Engineer: What is the target, and where is the site?

Analyst: It is a BLUF domain-containing protein from Flavobacteriaceae. The site spans a helix near the C-terminus and neighboring strands and loops. All structures and binding effects here are evaluated by computation, not measured.

Engineer: The target sequence is: MRYAISYVSSAKNNISEKEVEEILDSAEEYNNTGDITGLLLFSEGNFFQVIEGEEKKVRELFEDIKNDERHTNIIKLFEKPIHKPAFDGYRSDYVTENTKFNSAKLRDYHRHVEVLDTKTQQAVENVLRAFIY

The starting nanobody, numbered sequentially along its chain, is: QVQLQESGGGLVQAGGSLRLSCAASGNLNTNYEYGWYRQAPGKEREFVAGIIDFFEFYADSVKGRFTISRDNAKNTVYLQMNSLKPEDTAVYYCAAFDFEADKYYWGQGTQVTVSS

Is p.Phe99Asp in CDR3 predicted to be bad news for binding?

Analyst: Yes, predicted binding suffers badly. Phe99 rests against the target's Ile75, Leu77 and Ala123, whereas the mutant has no reliable placement. A charged carboxylate probably suits that greasy patch poorly. The starting design remains the reference, our best so far.

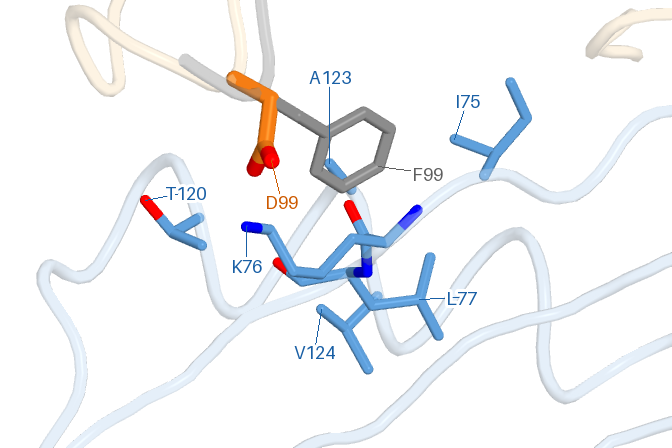
p.Phe99Asp overlaid on the reference pose near target Ile75, Leu77 and Ala123, with the old side chain gray, the new one orange and target residues blue. Each close-up shows one of several predicted models, with close polar atoms joined by dashes; the description keeps to bonds found in a majority of the models.

Engineer: Do p.Tyr58Leu and p.Phe99Trp together make the nanobody stickier?

Analyst: No, far less sticky in the prediction. Tyr58 in CDR2 only grazes target Arg129, and the mutant's position is uncertain. Tryptophan may be too bulky for Phe99's spot, but the two effects cannot be separated.

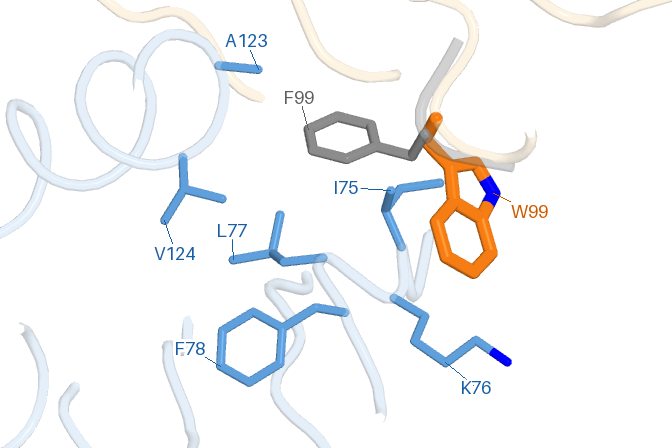
p.Phe99Trp overlaid on the reference pose near target Ile75, Leu77 and Ala123.

Engineer: What consequence does p.Phe99Tyr have?

Analyst: Predicted binding becomes much weaker. Tyrosine keeps target Leu77 and Ala123, reaches Thr120 and hydrogen-bonds to the Ala123 backbone, but leaves Ile75. The pose shifts, and nanobody Tyr37 loses target Gln122. Even an added hydroxyl seems to disturb the fit.

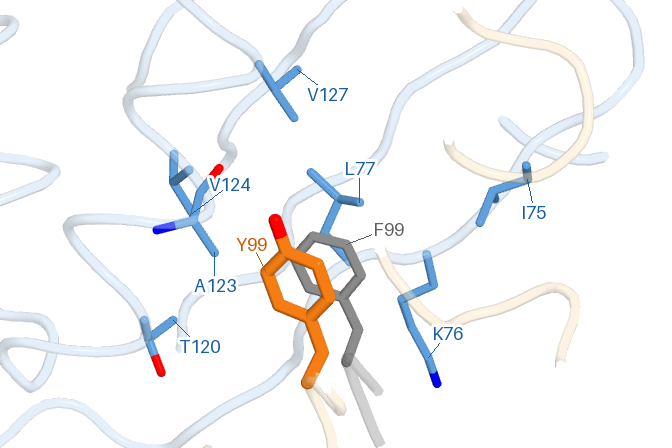
p.Phe99Tyr among target Ile75, Leu77, Thr120 and Ala123.

Engineer: Is p.Phe97Arg, also in CDR3, predicted to improve on the reference?

Analyst: No, it is a large step backward. Phe97 lies on the target helix at Lys119, Thr120 and Ala123; with arginine, no dependable pose emerges. Losing the ring may be costly, as may a positive charge beside Lys119.

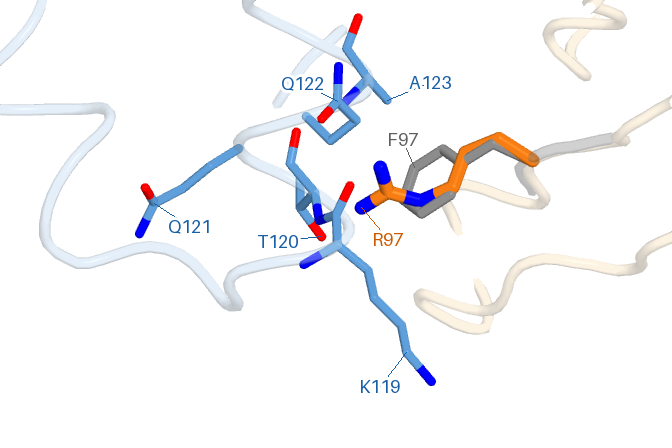
p.Phe97Arg overlaid on the reference pose near target Lys119, Thr120 and Ala123.

Engineer: Might p.Phe97Leu be expected to bind more poorly?

Analyst: Yes, far poorer binding is expected. Leucine is nonpolar, yet the mutant finds no convincing position. That helix patch apparently needs more than greasiness, perhaps a broad, flat face.

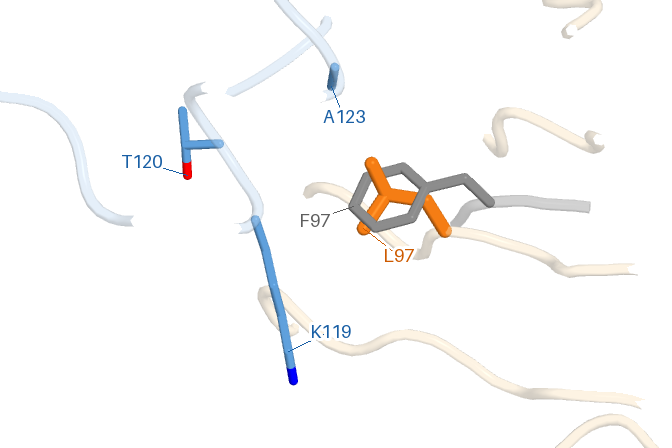
p.Phe97Leu beside target Lys119, Thr120 and Ala123.

Engineer: Is p.Phe99His with p.Asp102Asn bad news?

Analyst: Yes, predicted binding drops sharply. The pair puts a smaller, polar ring at the greasy patch and neutralizes CDR3's Asp102, which hydrogen-bonds to target Thr120. The resulting pose is unreliable, and either mutation could be responsible.

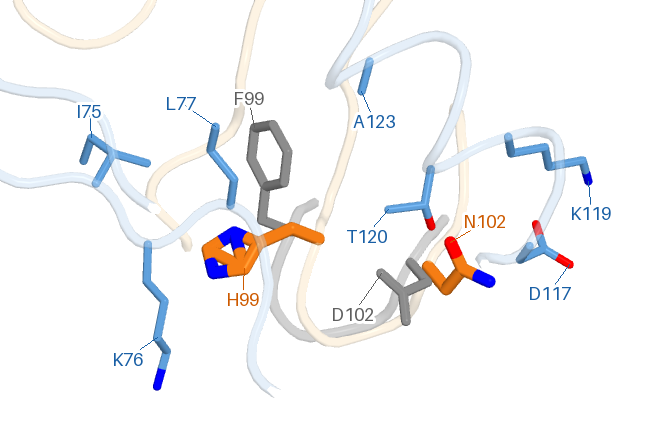
p.Phe99His and p.Asp102Asn overlaid on the reference pose near target Ile75, Leu77, Thr120 and Ala123.

Engineer: Does p.Asn31Gly with p.Phe99Tyr make it stickier?

Analyst: No, it is modelled as much less sticky, with no settled pose. Glycine removes a CDR1 side chain that leans on target Ile75. Tyr99 already fares badly alone, and this addition brings no rescue.

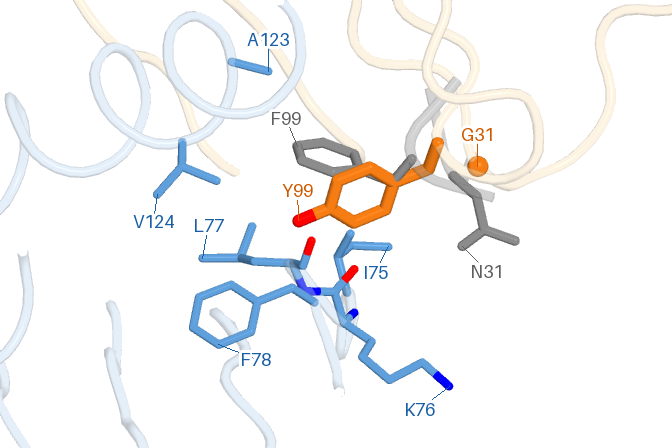
p.Phe99Tyr and p.Asn31Gly overlaid on the reference pose near target Ile75, Leu77 and Ala123.

Engineer: What does p.Phe97Ile do to binding?

Analyst: Predicted binding weakens greatly, and the placement is again doubtful. Like leucine, branched isoleucine seems unable to replace the ring over target Lys119, Thr120 and Ala123.

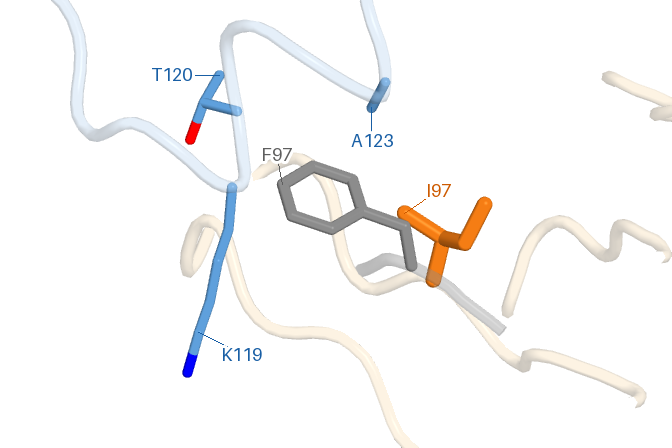
p.Phe97Ile overlaid on the reference pose near target Lys119, Thr120 and Ala123.

Engineer: Is p.Glu33Tyr with p.Phe97His a predicted improvement?

Analyst: No, a major setback. Glu33 in CDR1 touches target Ala123 and hydrogen-bonds to Asn126; the mutant has no trustworthy pose. Histidine is flat but smaller and more polar than phenylalanine, which may matter, though bulky Tyr33 could also be at fault.

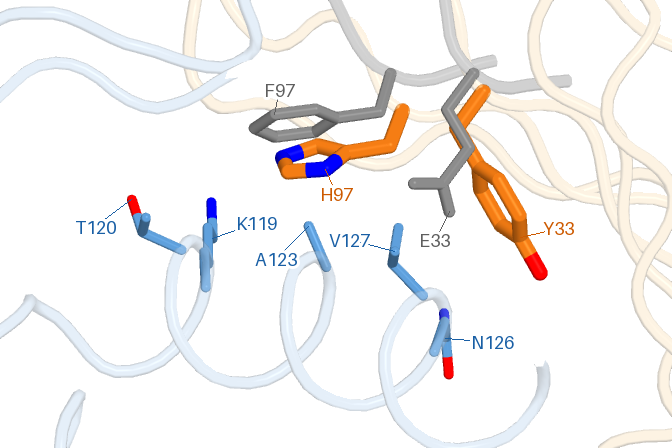
p.Phe97His and p.Glu33Tyr near target Lys119, Thr120, Ala123 and Asn126.

Engineer: Might p.Asp53Thr in CDR2 bind more poorly?

Analyst: No, it is expected to bind better, and becomes the reference. Both side chains merely brush target Asn73, but neighboring Phe54 now settles against target Val8, Ser9 and Ile75. Removing the charge may let the loop sit closer to these strands.

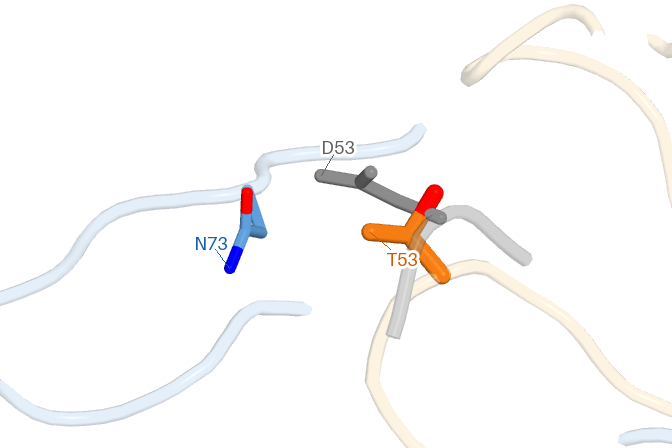
p.Asp53Thr beside target Asn73.

Engineer: Is p.Phe57Asn, in the same loop, bad news?

Analyst: Yes, predicted binding suffers, so the reference stands. Phe57 covers target Asn126 and Val127. Asparagine touches Asn126 and Ala130 and hydrogen-bonds to the Asn126 backbone, while nanobody Phe99 picks up target Val127. However, Glu33 loses its hold on the helix, as does Asp102 its hydrogen bond. The new contacts apparently cannot compensate.

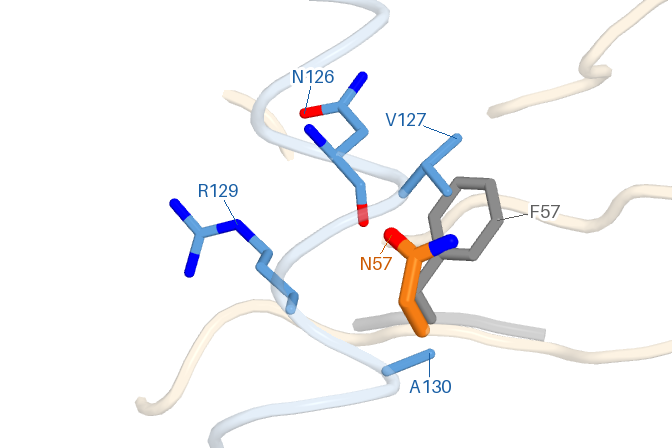
p.Phe57Asn near target Asn126, Val127 and Ala130.

Engineer: Do p.Phe55Ile and p.Asp102Glu make it stickier?

Analyst: Yes, stickier in the prediction, and this is the new reference. In CDR2, Ile55 retains target Val8 and Asn46 but gives up Val127, Ala130 and Phe131. The longer Glu102 keeps the hydrogen bond to target Thr120. Nanobody Thr53 now nestles against target Asn73 and Ile75, and Phe57 reaches Arg129, while Phe54 leaves Val8, Ser9 and Ser10. A smaller residue 55 may let the loop reseat, but neither mutation can be credited alone.

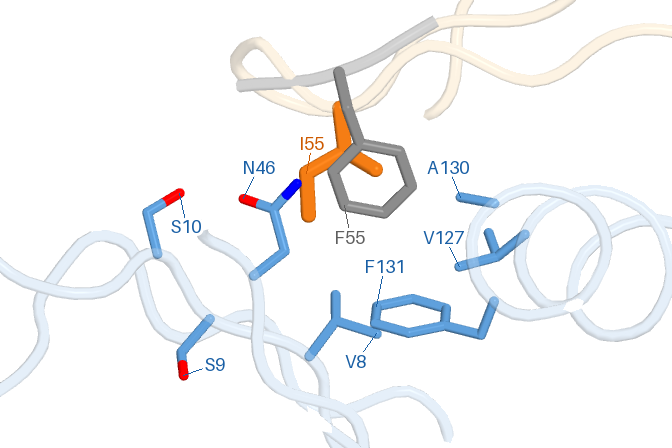
p.Phe55Ile near target Val8, Asn46, Val127, Ala130 and Phe131.

Engineer: What follows from p.Ile52Leu with p.Phe54Val?

Analyst: Predicted binding becomes stronger, and both CDR2 mutations enter the reference. Leu52 rests on target Ile75 as isoleucine does. Phe54 by now has no stable partner, and valine only skims target Ser10 and Asn73. These contacts do not explain the gain.

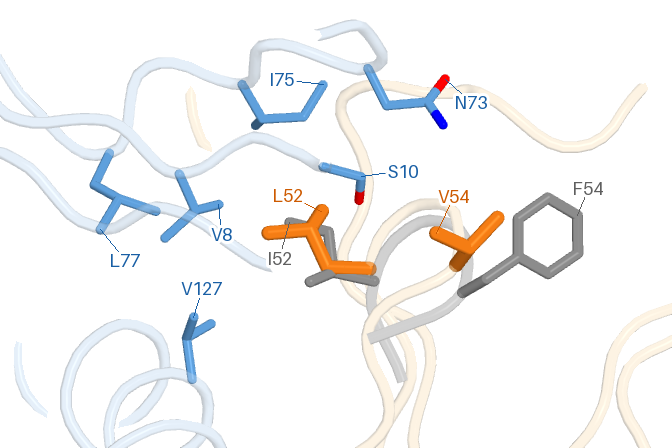
p.Ile52Leu and p.Phe54Val near target Ser10, Asn73 and Ile75.

Engineer: Is p.Tyr104Leu in CDR3 predicted to be an improvement?

Analyst: No, roughly equal, so the reference keeps tyrosine. Both residues lie against target Lys119, suggesting that this contact needs some nonpolar bulk but no ring.

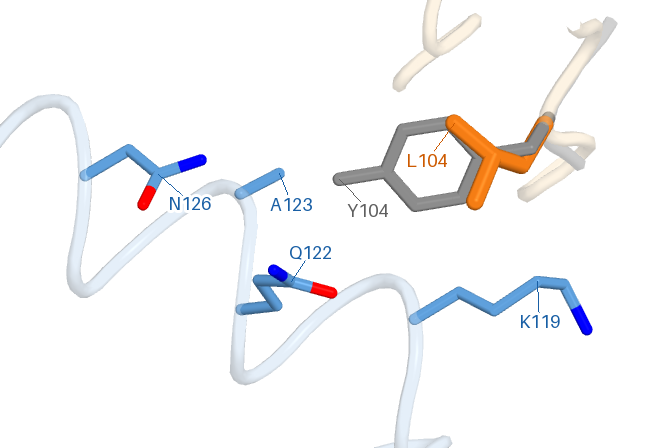
p.Tyr104Leu beside target Lys119.

Engineer: Might p.Phe57Asn with p.Tyr104Thr bind more poorly?

Analyst: Yes, much poorer binding is expected. Asn57 keeps target Asn126 but loses Val127, Arg129 and Ala130, and the short Thr104 scarcely reaches Lys119. Nanobody Leu52 gains target Val127, but Glu33 again lets go of the helix. Asn57 is unfavorable alone in an earlier reference, so threonine's share is unclear.

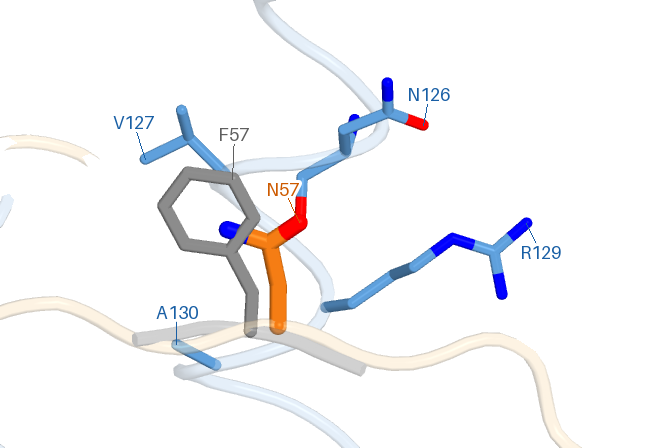
p.Phe57Asn near target Asn126, Val127, Arg129 and Ala130.

Engineer: Which design comes out best?

Analyst: The one carrying p.Ile52Leu, p.Asp53Thr, p.Phe54Val, p.Phe55Ile and p.Asp102Glu. It is predicted to bind far better than the start, with a confidently modelled interface.

Its sequence is: QVQLQESGGGLVQAGGSLRLSCAASGNLNTNYEYGWYRQAPGKEREFVAGILTVIEFYADSVKGRFTISRDNAKNTVYLQMNSLKPEDTAVYYCAAFDFEAEKYYWGQGTQVTVSS

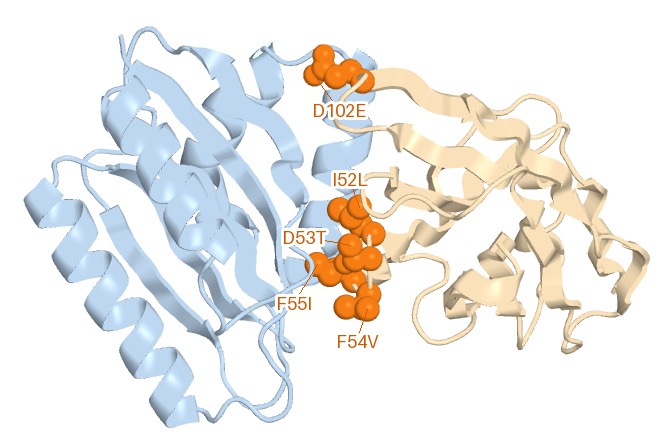
The final complex, with the target pale blue, the nanobody pale orange and side chains differing from the start as orange spheres.

Engineer: What does this target want from a binder?

Analyst: The predictions favor phenylalanines along its helix: Phe97 on target Lys119, Thr120 and Ala123, Phe99 between Leu77 and Ala123, and Phe57 across Asn126, Val127, Arg129 and Ala130. The best design also keeps hydrogen bonds from Glu33 and framework Tyr37 to target Asn126, and from Glu102 to Thr120, with framework Phe47 against Asn126 and Arg129.

Facing the target's Val8, Asn46, Asn73 and Ile75, they favor modest, uncharged side chains at nanobody positions 52 to 55, though only Thr53 is supported on its own. Position 104 accepts tyrosine or leucine. They argue against charged or aliphatic replacements at 97, aspartate or even tyrosine at 99, and trading the ring at 57 for a small polar group.